Client: A tryptophan sits on a helix of human lysosomal thioesterase PPT2, offering a large ring to pack against. What would suit an antibody Fv against this protein?

The target is: SYKPVIVVHGLFDSSYSFRHLLEYINETHPGTVVTVLDLFDGRESLRPLWEQVQGFREAVVPIMAKAPQGVHLICYSQGGLVCRALLSVMDDHNVDSFISLSSPQMGQYGDTDYLKWLFPTSMRSNLYRICYSPWGQEFSICNYWHDPHHDDLYLNASSFLALINGERDHPNATVWRKNFLRVGHLVLIGGPDDGVITPWQSSFFGFYDANETVLEMEEQLVYLRDSFGLKTLLARGAIVRCPMAGISHTAWHSNRTLYETCIEPWLS

The starting antibody is: VH: QVQLVQSGAEVKKPGSSVKVSCKASGGTFSDYAISWVRQAPGQGLEYLGYIIPIFGIANYNEKFKGRVTITADKSTSTAYMELSSLRSEDTAVYYCARDEGYDFWSGYFDYWGQGTMVTVSS VL: DVVMTQSPLSLPVTLGQPASISCRSSQSLVYRDGNTYLYWFQQRPGQSPRRLIYKVSNRDSGVPDRFSGSGSGTDFTLKISRVEAEDVGVYYCMQGTHRPYTFGQGTKLEIK

A model of the two together, with the target as the first chain:
């Protein structure tokens, strides 16, 4: 039988968004138990990411306990950050495949489609003023906002991303790295036509330097220092990169070719 | 020229609700938070909560959680504070204030509304 | 909740003389970004509060240079080098580092 699959949704999202993904899994892996976690839906997805991690942790514990052979995670958009933090804080997780579906793993420096009309075209250059404050960090968007032109503020103010990336000293960093390294495979999915994740290479642990030139994963300090285990995972052959062009942000979980190419092979 | 103009004084009976408005002008409404602070007669200042209009989410002082609702209408650049199950000790001047928490040079409560007196009496 | 304790609560001062108001917090106000979110407000009789000092020591635009703020960690001071008649009112410290934001009890400055 196949390992159970746990699905974690993104910002302003709900479990309904994954109905097509569920159909694909049922067709190719019949009998697989799939749980789409119905937590922090819609506006609740703006709650601090550490709060979301705690809630998702409580939900996954019984599922993992019933599956001693292991489980898989499919984590979409903001949900990929929730899942990565989850894998760092759980010393007893049994995740085989962590499938990160167009997630801003190195941060976000751009508009989301549904927030674009709320922010003026200059808003990304000014959002650091909101996000790098005590009250701004109470909102999930600000927990992974990464302004390449205000890196000192990011490093000092981020309550989430800078910590789980090991970019700021934290007493748990060594333990978090050890826990994350328990994962069997890290499957990174994303593409240039996403339209929301900015830069789209954030889904592959790439990100802007101060000139907005994208540095790939292997050029990032967090990789070079192996801060949370990326270099170790790559050396083990545990990182799978599956880029795909032509897919918009809301279509990743409803594209059959994407599923068959990038997700299906990892649902043992 | 930032200006916060609040609705007029209200007299309420215990057990009822009050909704105070705060209209902002002279800046971009969505660029900052609107906070609510009250001051009972002859007393000090007490923080109620805030809203960030961009995100549409409010945060509340735990003391008032369940009785206070803070909302915003971006189309009219107006924030609202509604306090329910009113008691005589809720008699106070209610202020809105701008919260520049986004600017690491400045920060909180740089501009205040004129205040709205809410009197709760039977 | 972080308790903000002001001293003195009543401060009668002779015109032209200095004044000093103390504010102590029950927890450090240094946030993880290195900033200290400690603020001073002035409320003149019959008026709304007005911010004087942001982040410990920074005067707001239009605030006379006779006002200064200092301190670190948990201990903070507002000083007025030469009190003028217009300075009459109540002064509040406030912390914005920890939720909920909290104010001191207020210090009433009066001309004797």

Consultant: Every structure here, and every gain, loss or tie, is a computational estimate rather than a measurement. Numbering is sequential along each chain. The starting antibody has no reliable placement on PPT2 and is our first baseline, meaning the best design so far.

Client: If we change heavy-chain tyrosine 108 to serine and light-chain arginine 99 to tryptophan, does it hold on any differently?

Consultant: Not really; the prediction is equally poor. Removing a ring from CDR-H3 and adding one to CDR-L3 leaves the placement unresolved.

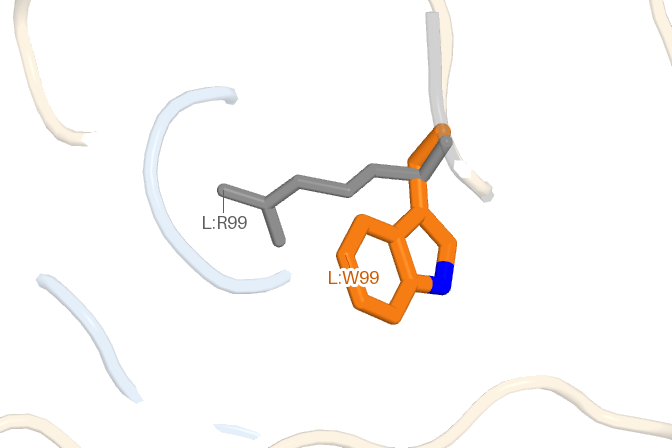
Light-chain arginine 99 to tryptophan is overlaid, old side chain gray and new orange, with no target residue near enough to appear in blue. Each close-up shows one of several predicted models, with close polar atoms joined by dashes; the text counts only contacts that most of the models share.

Client: Do those two changes plus heavy-chain isoleucine 57 to tyrosine strengthen binding?

Consultant: No, predicted binding stays as poor as before. An extra aromatic in CDR-H2 yields no dependable interface.

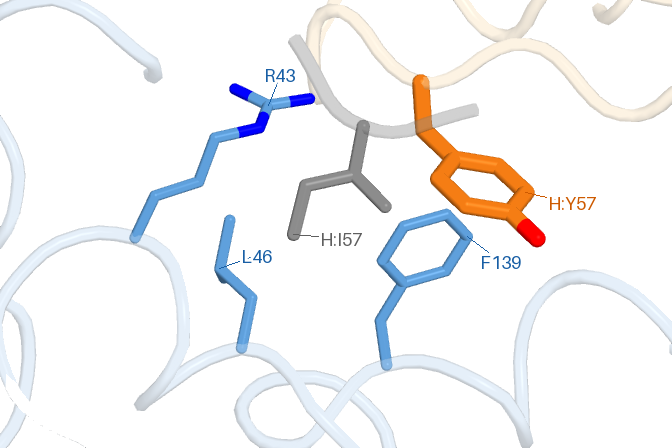
Heavy-chain isoleucine 57 to tyrosine appears with target Arg43, Leu46 and Phe139.

Client: Do heavy-chain isoleucine 57 to threonine and glutamate 100 to leucine, with light-chain arginine 99 to tryptophan, make a weaker binder?

Consultant: No, modelled binding is unchanged. Two CDR3 charges disappear, and the antibody remains unsettled.

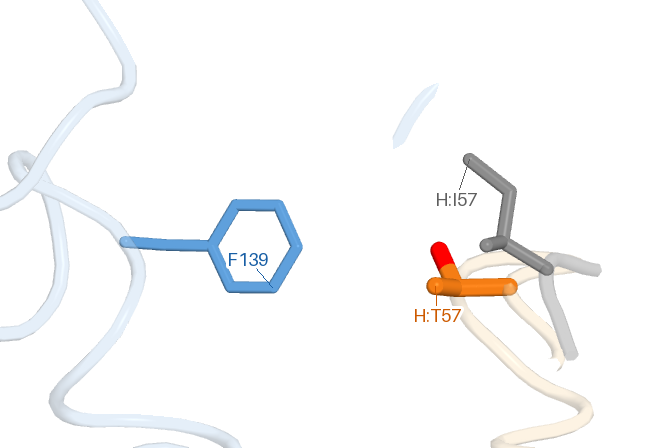
Heavy-chain isoleucine 57 to threonine is overlaid near target Phe139.

Client: Do heavy-chain isoleucine 57 to glutamate and tyrosine 108 to serine, with light-chain arginine 99 to tryptophan, reduce affinity?

Consultant: No, expected affinity stays just as low. With an acid in CDR-H2, there are still no trustworthy contacts.

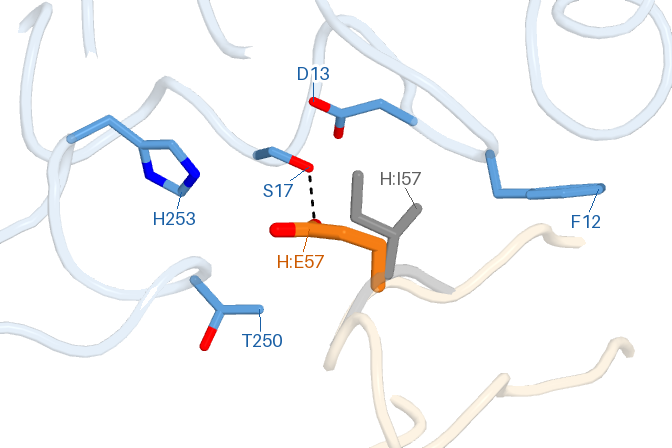
Heavy-chain isoleucine 57 to glutamate is overlaid near target Phe12, Asp13, Ser17, Thr250 and His253.

Client: Do heavy-chain serine 30 to threonine and isoleucine 57 to leucine alter the hold?

Consultant: Yes, it is predicted to hold better, and both enter the baseline. CDR-H1 gains a methyl group, and the branch in side chain 57 moves away from the backbone. Placement remains uncertain, so contacts cannot say which change helps.

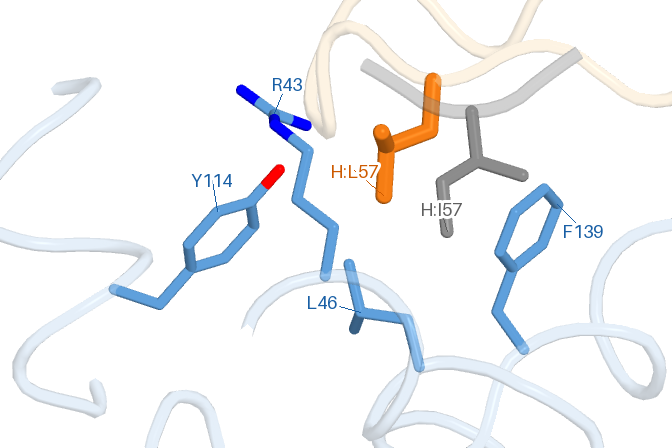
Heavy-chain isoleucine 57 to leucine appears with target Arg43, Leu46, Tyr114 and Phe139.

Client: Do heavy-chain threonine 30 to serine and leucine 57 to threonine, with light-chain arginine 99 to tryptophan, strengthen binding?

Consultant: No, computed binding weakens. Giving up both recent changes may be the cost, but neither design has a settled interface to inspect.

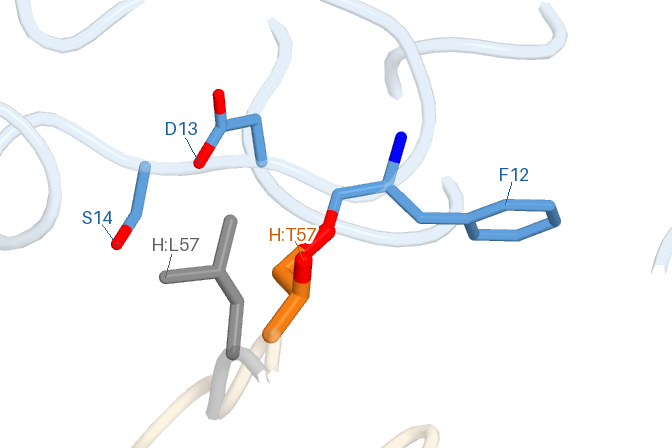
Heavy-chain leucine 57 to threonine is overlaid near target Phe12, Asp13 and Ser14.

Client: Does heavy-chain asparagine 59 to lysine make a weaker binder?

Consultant: No, predicted binding is about the same. This longer, positive CDR-H2 side chain does not settle the antibody alone, so the baseline stands.

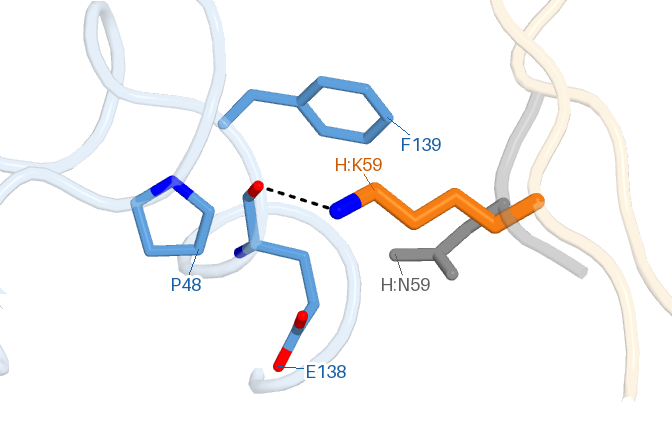
Heavy-chain asparagine 59 to lysine appears with target Pro48, Glu138 and Phe139.

Client: Does pairing heavy-chain asparagine 59 to lysine with heavy-chain tryptophan 105 to tyrosine reduce affinity?

Consultant: No, it raises predicted affinity, and both changes carry forward. A credible interface emerges, with heavy-chain Lys59 hydrogen-bonding to the backbone of target Glu138 and resting against that residue and Phe139.

Heavy-chain Tyr105, in CDR-H3, makes no lasting target contact. Yet lysine alone is neutral, so the change at 105 matters, at least alongside it. Perhaps the smaller ring lets the loop fit.

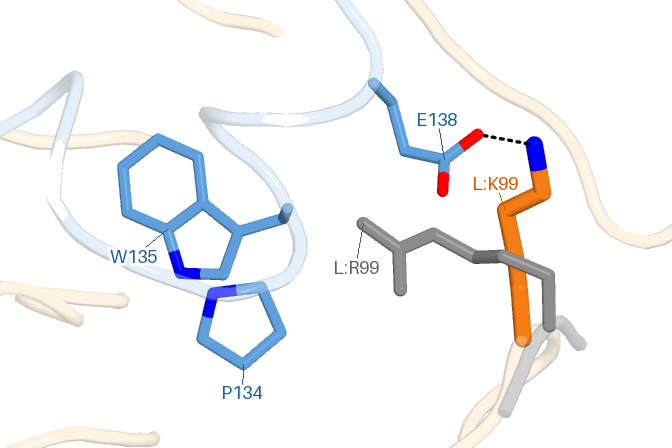
Light-chain arginine 99 to lysine appears with target Pro134, Trp135 and Glu138.

Client: Between those two lysine variants comes one with heavy-chain glutamate 100 to leucine and light-chain arginine 99 to lysine. Does it hold on any differently from the earlier baseline, which still has heavy-chain Asn59 and Trp105?

Consultant: Yes, it probably loses hold in the prediction, and neither change is kept. It removes an acid from CDR-H3 and exchanges bases in CDR-L3, but no reliable contacts explain the result.

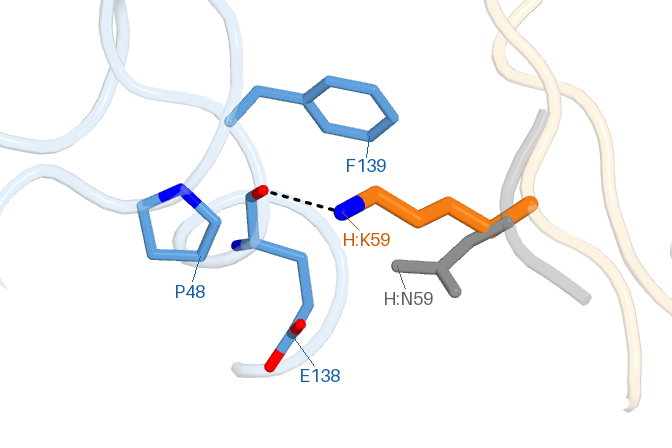
Heavy-chain asparagine 59 to lysine appears with target Pro48, Glu138 and Phe139.

Client: With heavy-chain Lys59 and Tyr105 in place, does heavy-chain isoleucine 54 to methionine strengthen binding?

Consultant: No, modelled binding stays roughly level. Both CDR-H2 side chains touch target Met123 and Ile130, and methionine also reaches Leu127. Contacts elsewhere come and go, so the extra reach apparently buys little. Isoleucine stays.

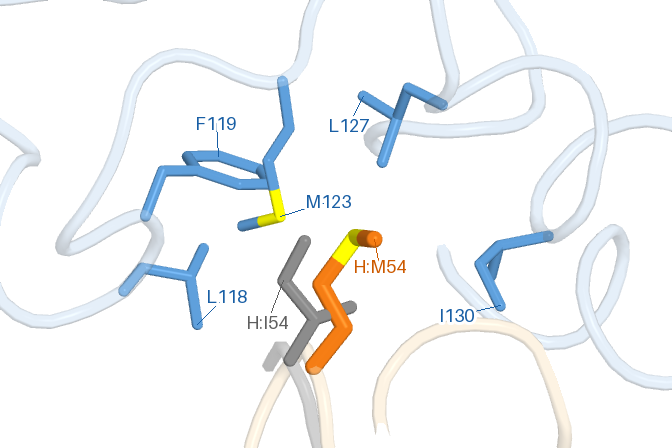
Heavy-chain isoleucine 54 to methionine appears with target Leu118, Phe119, Met123, Leu127 and Ile130.

Client: Does heavy-chain tyrosine 102 to phenylalanine make a weaker binder?

Consultant: Yes, far weaker by prediction. This CDR-H3 tyrosine lies against target Tyr132, Ser133 and Leu153 and shares a backbone-to-backbone hydrogen bond with Arg129. With phenylalanine, reliable placement vanishes. That bond needs no hydroxyl, so the contacts do not readily explain the loss.

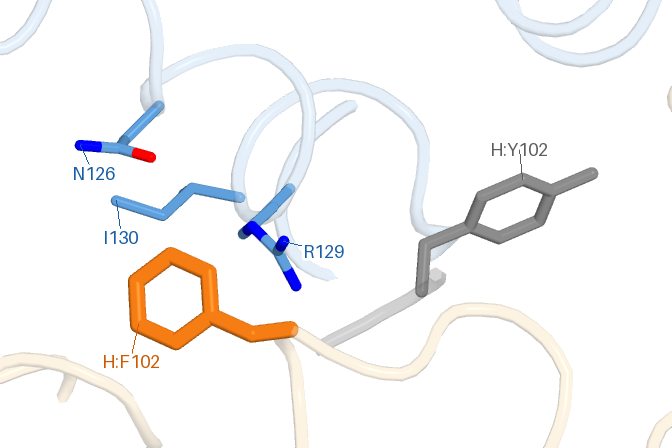
Heavy-chain tyrosine 102 to phenylalanine is overlaid near target Asn126, Arg129 and Ile130.

Client: Take these heavy-chain changes together: threonine 30 to serine, tyrosine 50 to tryptophan, aspartate 99 to glycine, glutamate 100 to proline and tyrosine 102 to phenylalanine. Do they reduce affinity?

Consultant: No, predicted affinity rises greatly, and this variant becomes the baseline. The antibody shifts, and heavy-chain Phe102 now nestles among target Leu118, Phe119, Trp135 and Phe139. Heavy-chain Pro100 presses on target Trp135, which glutamate only grazes. Heavy-chain Trp50 keeps tyrosine's packing against target Trp135 and Phe139 but loses its hydrogen bond to the Trp135 backbone.

Heavy-chain Gly99 gives up aspartate's contact with target Trp135, and heavy-chain Ser30 loses threonine's faint touch on target Met123 and Ile130. Meanwhile heavy-chain Phe55 leaves target Phe119 and gains Arg43, Leu46 and Trp117.

Shedding two acids and reshaping CDR-H3 plausibly suits this hydrophobic patch. New surroundings could also explain why phenylalanine is now acceptable at 102, though no single change earns the credit.

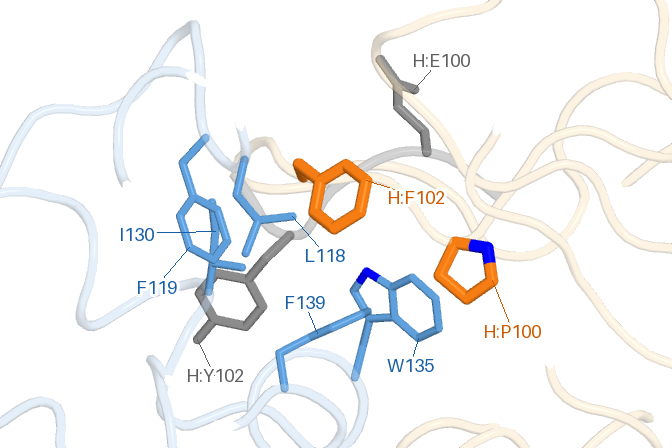
Heavy-chain tyrosine 102 to phenylalanine and glutamate 100 to proline are overlaid near target Leu118, Phe119, Ile130, Trp135 and Phe139.

Client: If we change heavy-chain phenylalanine 102 to tryptophan, is the hold any different?

Consultant: Not really; the computed hold is similar. Tryptophan keeps target Phe119 and trades the other partners for Ser122, Leu127 and Ile130, hydrogen-bonding to Ser122. Heavy-chain Phe55 and Leu57 lose some packing, so gains and losses seem to cancel. Phenylalanine stays.

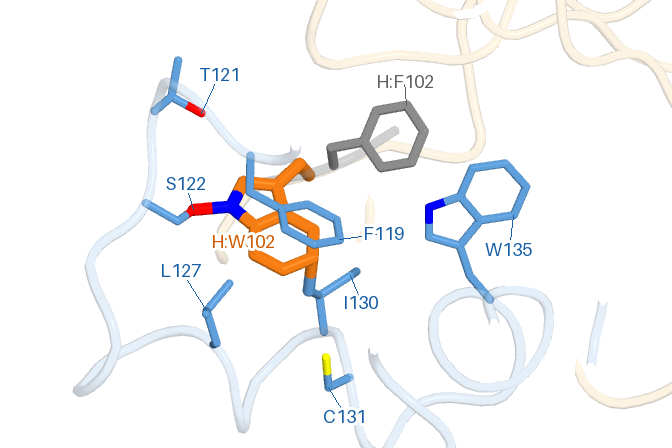
Heavy-chain phenylalanine 102 to tryptophan appears with target Phe119, Thr121, Ser122, Leu127, Ile130, Cys131 and Trp135.

Client: Do heavy-chain leucine 57 to isoleucine and phenylalanine 104 to aspartate strengthen binding?

Consultant: No, predicted binding gets far weaker. Leucine touches target Glu44, Leu46 and Arg47, whereas isoleucine meets Arg43 and Leu46. Aspartate keeps phenylalanine's contact with target Arg129 and adds a salt bridge. However, heavy-chain Ala33 and Trp50 lose target Trp135, and heavy-chain Lys59 nears the like-charged target Arg47. Those costs may outweigh the bridge, and the baseline stands.

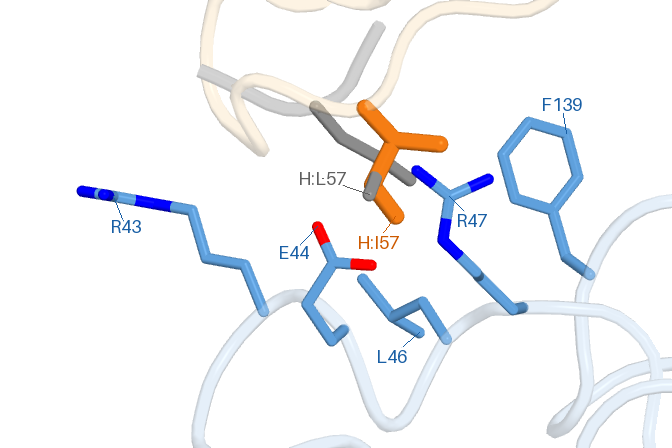
Heavy-chain leucine 57 to isoleucine appears with target Arg43, Glu44, Leu46, Arg47 and Phe139.

Client: Do heavy-chain isoleucine 54 to methionine and leucine 57 to isoleucine make a weaker binder?

Consultant: Yes, much weaker in the model. Methionine preserves the backbone hydrogen bond to target Arg43 and adds contact with Trp117, but heavy-chain Ile57 retains only target Leu46. Again heavy-chain Ala33 and Trp50 lose target Trp135, and heavy-chain Lys59 approaches target Arg47. Isoleucine's branching near the backbone is the shared suspect, although no variant isolates it.

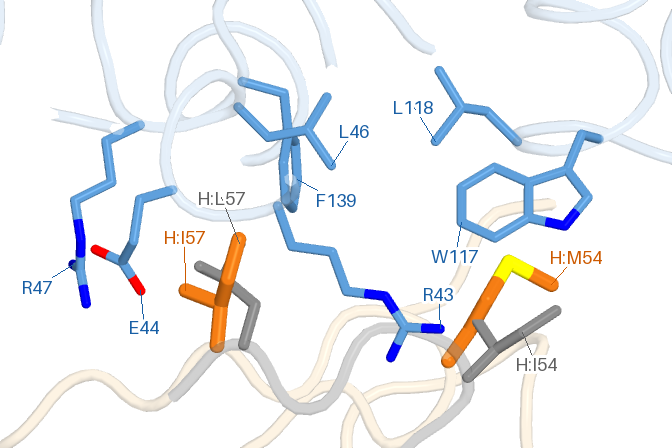
Heavy-chain leucine 57 to isoleucine and isoleucine 54 to methionine appear with target Arg43, Glu44, Leu46, Arg47, Trp117, Leu118 and Phe139.

Client: Which design comes out best?

Consultant: The variant introducing five changes together, with a confident interface and far better predicted binding than the start. Overall it gains heavy-chain Trp50, Leu57, Lys59, Gly99, Pro100, Phe102 and Tyr105, with no light-chain change.

Its sequence is: VH: QVQLVQSGAEVKKPGSSVKVSCKASGGTFSDYAISWVRQAPGQGLEYLGWIIPIFGLAKYNEKFKGRVTITADKSTSTAYMELSSLRSEDTAVYYCARGPGFDFYSGYFDYWGQGTMVTVSS VL: DVVMTQSPLSLPVTLGQPASISCRSSQSLVYRDGNTYLYWFQQRPGQSPRRLIYKVSNRDSGVPDRFSGSGSGTDFTLKISRVEAEDVGVYYCMQGTHRPYTFGQGTKLEIK

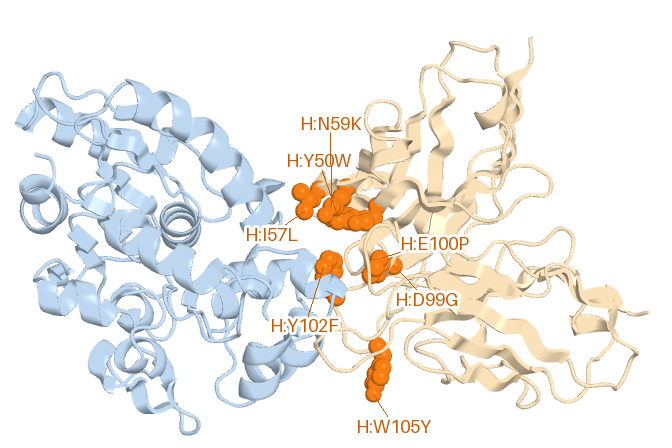
The whole complex shows the target in pale blue, the binder in pale orange and side chains differing from the start as orange spheres.

Client: So what does this target want?

Consultant: The predictions favor aromatic and other nonpolar side chains around target Trp135 and Phe139. Heavy-chain Trp50, Ile52 and Phe102 touch both, while Ala33 and Pro100 add to the cover on that tryptophan. Nearby, they favor a ring at heavy-chain 55 against target Leu46, Trp117 and Leu118, and leucine at heavy-chain 57 along target Glu44, Leu46 and Arg47.

Positive side chains suit the target's acids: heavy-chain Lys59 forms salt bridges with target Glu51 and Glu138, and light-chain Arg99 with Glu138. Light-chain Tyr31 and Tyr37 supply rings against target Pro134.

The predictions argue against isoleucine at heavy-chain 57, crowding positive charges at target Arg47, and trading Trp135 packing for a salt bridge. They favor judging the ring at heavy-chain 102 together with its neighbors, since the same phenylalanine fares very differently in two settings.